Engineer: An arginine juts from this site's helix, right beside a leucine, with a sheet nearby. The target is a DNA/RNA non-specific endonuclease from Actinopolymorpha: MARRGVAGESSTRVARAIVRRLEKMSGRRVRVHHVDPSDARVNRHHLPGHTPSGHTTARDAPNSRRGWEPDTIYRVHDRDTGLSAVYQTDRHGRVSRVEGRLVRNKNVRDPDQQVLSGGADRRQSGNPQGYDTDAGGHIIARELGGSGAGINTLPQSWRENSYGQWRNMERRLKDLVDADNDVDLKVVPKYRGEGERPDWFKVEYTVTPRDGSPPYTVTEVISNRSKPK

The starting design is an 80-residue helical minibinder: MSEELRDDLDDLLRDANYRLSAADESGEDAEEAREEVYAFIFREIKRLKRKYGEELIEAFGSGGDDDDEEIVRAIYALGE

The two are predicted to dock like this:
Amino acid sequence: MARRGVAGESSTRVARAIVRRLEKMSGRRVRVHHVDPSDARVNRHHLPGHTPSGHTTARDAPNSRRGWEPDTIYRVHDRDTGLSAVYQTDRHGRVSRVEGRLVRNKNVRDPDQQVLSGGADRRQSGNPQGYDTDAGGHIIARELGGSGAGINTLPQSWRENSYGQWRNMERRLKDLVDADNDVDLKVVPKYRGEGERPDWFKVEYTVTPRDGSPPYTVTEVISNRSKPK
Amino acid sequence: MSEELRDDLDDLLRDANYRLSAADESGEDAEEAREEVYAFIFREIKRLKRKYGEELIEAFGSGGDDDDEEIVRAIYALGE
Repeated sequence: MARRGVAGESSTRVARAIVRRLEKMSGRRVRVHHVDPSDARVNRHHLPGHTPSGHTTARDAPNSRRGWEPDTIYRVHDRDTGLSAVYQTDRHGRVSRVEGRLVRNKNVRDPDQQVLSGGADRRQSGNPQGYDTDAGGHIIARELGGSGAGINTLPQSWRENSYGQWRNMERRLKDLVDADNDVDLKVVPKYRGEGERPDWFKVEYTVTPRDGSPPYTVTEVISNRSKPK
Repeated sequence: MSEELRDDLDDLLRDANYRLSAADESGEDAEEAREEVYAFIFREIKRLKRKYGEELIEAFGSGGDDDDEEIVRAIYALGE
């Protein structure tokens, strides 16, 4: 007996009703922005009189906006690399999910956004436990198509195992993309309470070989905590 | 509703909206992509039903609108 379109329409209707009910229970709507990396909505503000040269000191950086728009999806298309990345924020305006199909790129950095996202304001972005720097680490590496936009950066420890583990993961991703695979990356920063510094990252990437081999998914858990003693 | 269920439902909403937004960007394949998202939603509801049982049913059944009965019946039908 052939399936009828009415059955498929019934499942579609129920799924839509479930989403509407979830929206009603949460009391919120999710905004969606379609932007490019230069859009002000995905970049941190500079101080009045501050130069955009990328030479920002801690004394000059702390007036950056603390968070992004809450409960928002930013679909960011980089015309230079071809990467379309999606950044999702939680109810506190913190990046809580990043997804994108990776592309190889040798583009330039934007150090202003990295400084503003890193340890320039210890209370907002750095580690208060005595390490003197966090970097504004790229969530999707520039070599993998990630933009220099501020939303693509988070406070990340340079001196922790997570830097080493994160770096090794990026190397593997580059190798996979170079080996003619589609690589879909998902990064989920995890926070403690209402803190604005990620405590650790859950990373998943799905590798789809172009030769028709079956896709597979790798999951990694990468700490961003202070260096243990 | 427990705080854990509320958090899980908030996570499902965020994930569903992300996936639906991506599906709508699929051009001529948008309907097929949306069907995959709907399947994901049903799998997640089934998982949450195993975890929370009747608490989930009460949460969805308290909407106060025309969809209450249809949603609750669909969730019960996800049994096993």

Analyst: Structures and binding effects alike are predictions, unmeasured and possibly mistaken. Each design is compared with the incumbent, the best so far.

Engineer: What about D67R+D68Q+A74D, in binder helix 4? The aspartates pair with target Arg20 and Arg21, and the alanine touches target Val14.

Analyst: It is disfavored by the calculation, with no reliable pose. Arginine facing arginine, or a charge against valine, could be responsible.

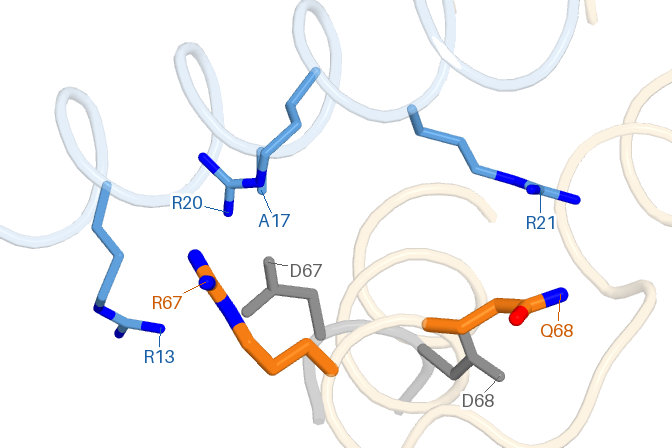
D67R and D68Q near target Arg20 and Arg21, with old side chains gray, new ones orange and target residues blue. In every panel, a dashed line is a polar contact in that particular model; the discussion ignores those that don't recur across predictions.

Engineer: And Y18F, in helix 1? The tyrosine rests against target Val86 and Glu99.

Analyst: That outperforms in silico and becomes the incumbent. Phenylalanine keeps those neighbors and adds target Gln88 and Arg97. Without the hydroxyl, the ring probably settles better onto the sheet.

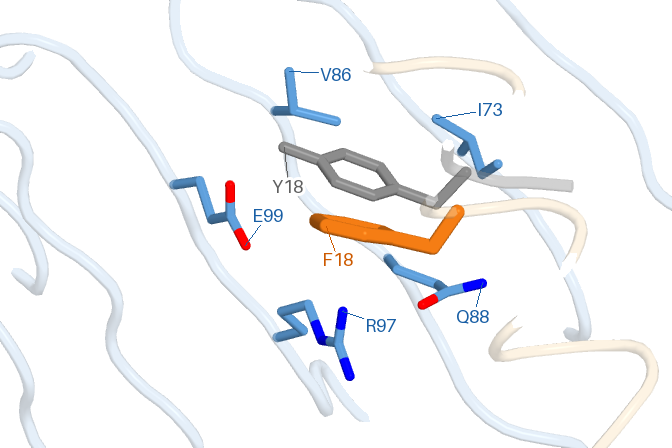
Y18F with target Val86, Gln88, Arg97 and Glu99.

Engineer: How about E25F, also in helix 1? The glutamate lies along target Arg75 and forms a salt bridge with it.

Analyst: It is expected to reduce affinity. The ring lies against target Gly82, Leu83 and Ser84 instead, and binder Asn17 loses target Val30. Binder Asp24 takes over the salt bridge, so the cost may be poorer packing.

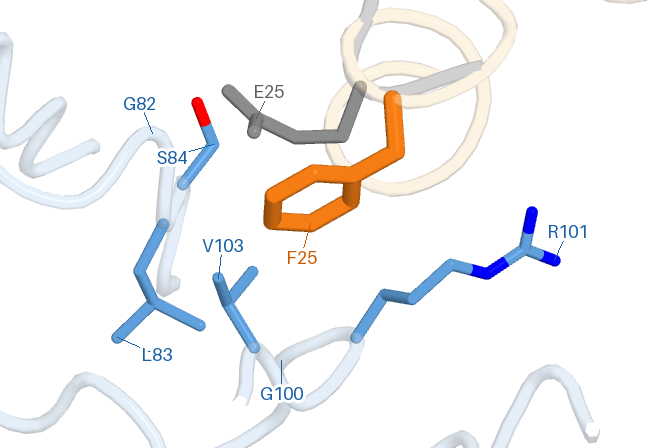
E25F near target Gly82, Leu83 and Ser84, with the old binder laid onto the new pose.

Engineer: Take F18S+D65I+D67N. The ring covers target Val86, and the aspartates pair with target Arg20, Arg21 and Lys24.

Analyst: This underperforms badly in silico, yielding no dependable pose. Stripping both the ring and the acids plausibly weakens the hold on sheet and helix together.

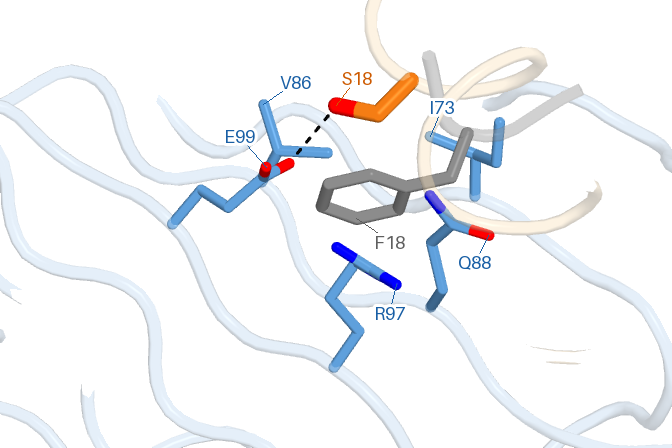
F18S with target Ile73, Val86, Gln88 and Arg97.

Engineer: Consider Y38K+G63N+I71M. Binder Tyr38 covers target Thr12, Ala15 and Arg16; Gly63 makes a backbone hydrogen bond to target Lys24; Ile71 meets target Ala17, Ile18 and Arg21.

Analyst: The calculation strongly disfavors it, and the pose is uncertain. Lysine beside target Arg16 could be repelled, but the substitutions cannot be separated.

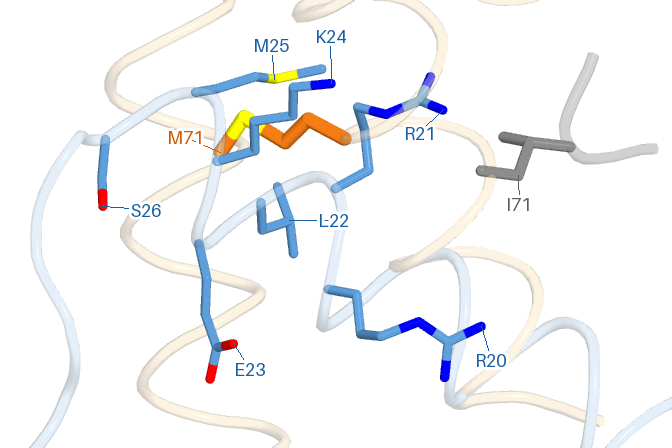
I71M near target Arg20, Arg21 and Leu22, with the variant laid onto the earlier design's pose.

Engineer: What of R14F+E25M+E35Q? Binder Arg14 contacts target Asp71, Gln88 and Asp90, Glu25 pairs with target Arg75, and Glu35, in helix 2, has no steady partner.

Analyst: It is expected to enhance affinity greatly, and takes over as incumbent. Phe14 packs against target Val30 and Asp71, Met25 lies along target Arg75 and Ser84, and Gln35 hydrogen-bonds to target Thr12. Binder Asp24 picks up the Arg75 salt bridge. Added nonpolar burial may explain the gain, though the credit is shared.

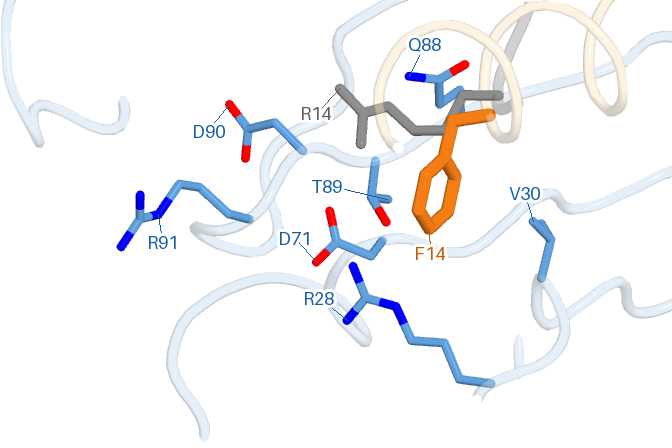
R14F with target Val30, Asp71, Gln88 and Asp90.

Engineer: And N17L+F18M+I41W? Binder Asn17 touches target Val30, Phe18 spans the sheet, and Ile41, in helix 2, only grazes target Ile18 and Val19.

Analyst: In silico, it underperforms by a wide margin. Leu17 and Trp41 both reach target Val19, but Met18 retains only target Val86 and Glu99. The new bulk may not make up for the flat ring.

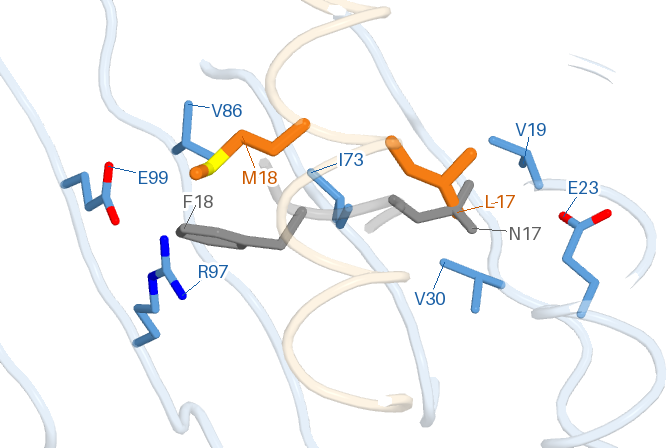
F18M and N17L with target Val19, Val30, Val86 and Glu99.

Engineer: What does A33R do? That helix 2 alanine makes no lasting contact.

Analyst: The calculation favors it, so it is carried forward. Arginine reaches target Glu99 and Asp184, and those salt bridges apparently outweigh having target Arg101 close by.

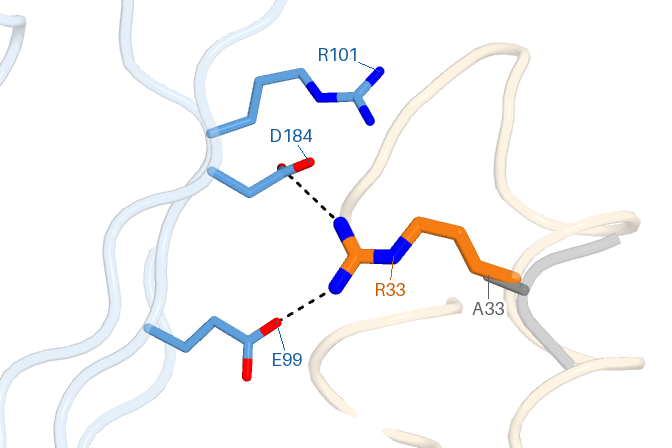
A33R with target Glu99, Arg101 and Asp184.

Engineer: Then E3K+A16V+D68T? In helix 1, Glu3 has no steady partner and Ala16 brushes target Val19. Binder Asp68 pairs with target Arg21.

Analyst: This outperforms in silico and is the new incumbent. Thr68 hydrogen-bonds to target Arg21, so an acid seems optional there. Lys3 and Val16 add no contacts, while binder Phe18 gains target Tyr87. The contacts don't clearly explain the improvement.

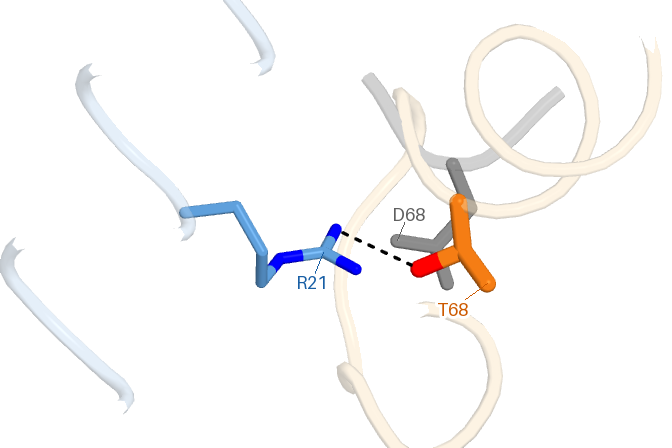
D68T with target Arg21.

Engineer: How does F18Y+S21Y+F60D fare? Binder Phe18 and Ser21 sit on the sheet around target Val86. Phe60, in helix 3, nestles among target Ile18, Arg21, Leu22 and Met25.

Analyst: A large reduction in affinity is expected, and the pose shifts. Tyr18 hydrogen-bonds to target Asp184 and the Arg101 backbone, Tyr21 adds target Ser84, and Asp60 pairs with target Arg21 but leaves Ile18 and Leu22. The polar gains probably cannot repay the lost packing.

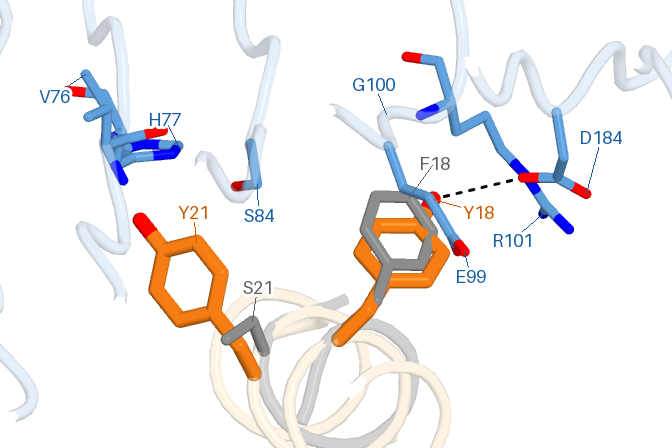
F18Y and S21Y near target Ser84, Arg101 and Asp184, with the old binder laid onto the new pose.

Engineer: What about N17Q+M25E+I41V? Binder Asn17 meets target Val30, Met25 covers target Arg75, Ser84 and Val86, and Ile41 skims the target helix.

Analyst: It is heavily disfavored by the calculation. Gln17 hydrogen-bonds to target Glu23, Val41 packs against target Ile18, and Glu25 engages target His34 and Arg75 but gives up Ser84 and Val86. Methionine's nonpolar reach may be worth more than those polar bonds.

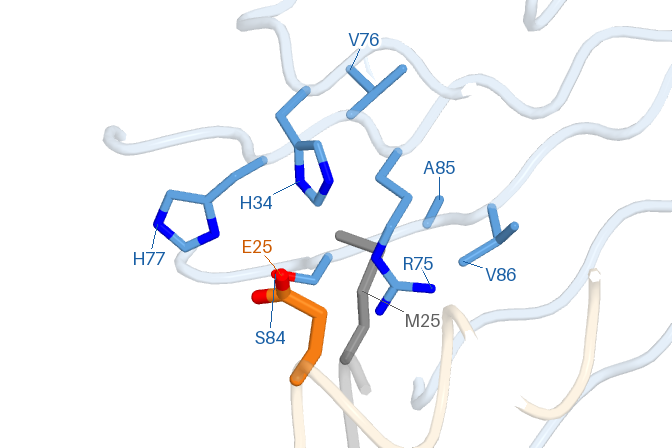
M25E with target His34, Arg75, Ser84 and Val86.

Engineer: And L9E+F42Q+E70Q? Binder Leu9 leans on target Leu22 and Met25, Phe42 covers target Ser11, Val14, Ala15 and Ile18, and Glu70 pairs with target Arg13.

Analyst: That design sharply underperforms in silico. Glu9 hardly reaches the leucine's partners, Gln42 holds only target Ser11, and Gln70 keeps a hydrogen bond to target Arg13. Polar groups likely serve this helix's greasy face poorly.

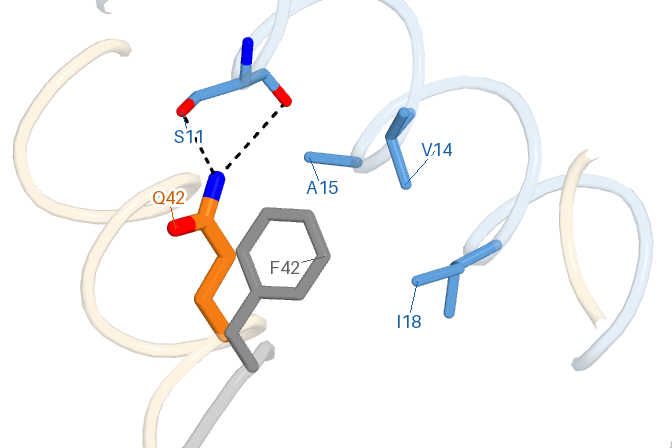
F42Q with target Ser11, Val14, Ala15 and Ile18.

Engineer: Suppose F60G alone. The ring contacts target Ile18, Arg21, Leu22 and Met25, and its backbone hydrogen-bonds to that arginine.

Analyst: Affinity is expected to fall steeply. The backbone bond survives, but the packing disappears, and new helix 1 contacts with target Arg28 don't compensate. The side chain appears to be an anchor, though glycine may also loosen the binder's helix.

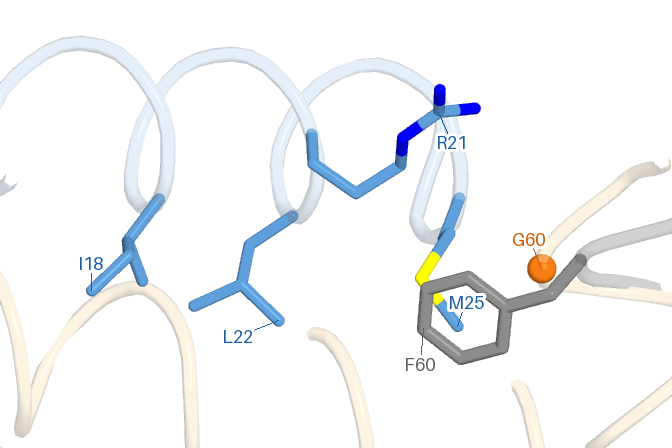
F60G with target Ile18, Arg21, Leu22 and Met25.

Engineer: Take F18N+S21D+E70Y. Binder Phe18 spreads over the sheet, Ser21 touches target Arg75 and Val86, and Glu70 contacts target Arg13 and Val14.

Analyst: The calculation strongly disfavors it. The pose moves, and none of the new residues finds a steady partner. Losing the ring is a plausible cause, but it isn't isolated.

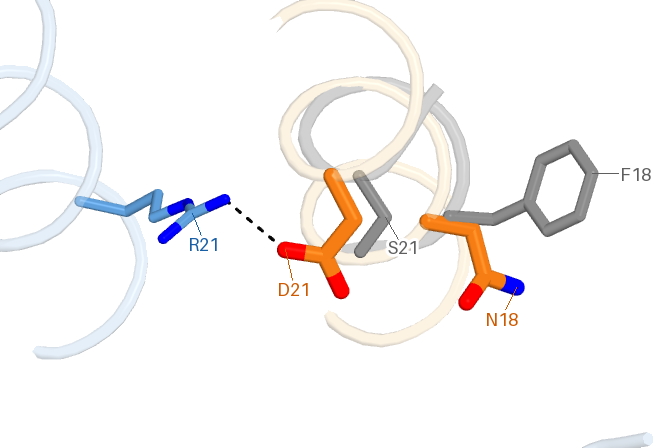
F18N and S21D with target Arg21, with the old binder laid onto the new pose.

Engineer: And S21K+F42Y+I45Q? Binder Ser21 adjoins target Arg75, while Phe42 and Ile45, in helix 2, share target Ile18.

Analyst: It underperforms severely in silico, without a trustworthy pose. Lysine may be repelled by target Arg75, and the other substitutions bring polar groups to a nonpolar patch.

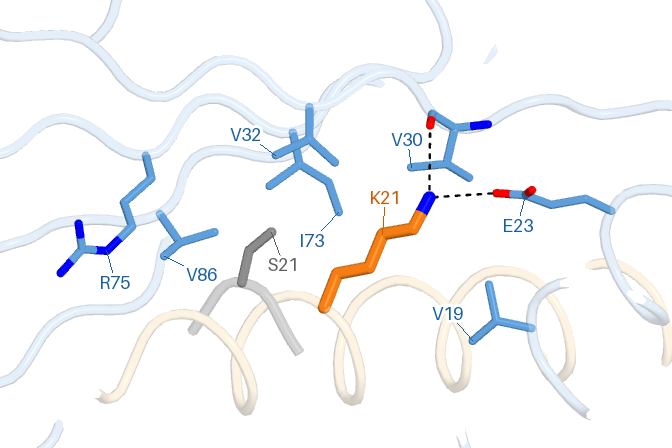
S21K with target Ile73, Arg75 and Val86.

Engineer: Which design comes out best?

Analyst: The one carrying E3K+R14F+A16V+Y18F+E25M+A33R+E35Q+D68T. It has a confidently modelled interface and is expected to bind far better than the start: MSKELRDDLDDLLFDVNFRLSAADMSGEDAEERRQEVYAFIFREIKRLKRKYGEELIEAFGSGGDDDTEEIVRAIYALGE

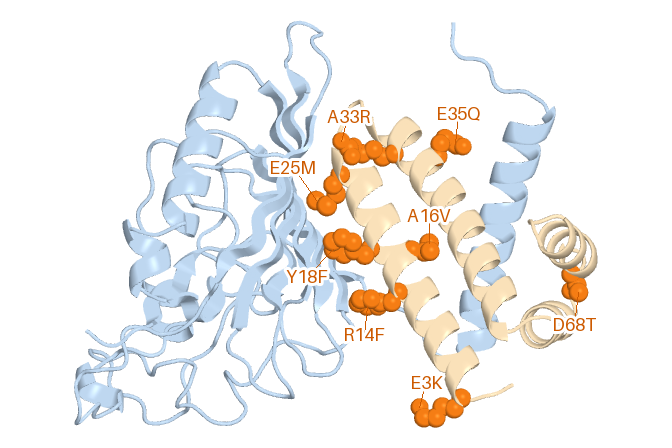
The final complex, target pale blue and binder pale orange, with side chains that differ from the start as orange spheres.

Engineer: So what does this target want?

Analyst: The predictions favor nonpolar cover on both helix and sheet. Binder Phe60 anchors against target Ile18, Leu22 and Met25, accompanied by Leu9, Phe42, Ile45 and Ile71. On the sheet, they favor phenylalanine over tyrosine at binder position 18, and arginine at 33, reaching target Asp184. Phe14, Met25 and Gln35 are supported as a group.

Around that core, the favored designs keep binder Asp65, Asp67 and Glu70 facing the target's basic helix residues, Tyr38 against target Arg16, and a small Ser21. The predictions argue against removing the ring at binder position 60 or putting one at 25. Less certainly, since those substitutions came in groups, they discourage replacing Phe18, adding positive charge beside the target's basic helix or Arg75, and trading nonpolar packing for hydrogen bonds.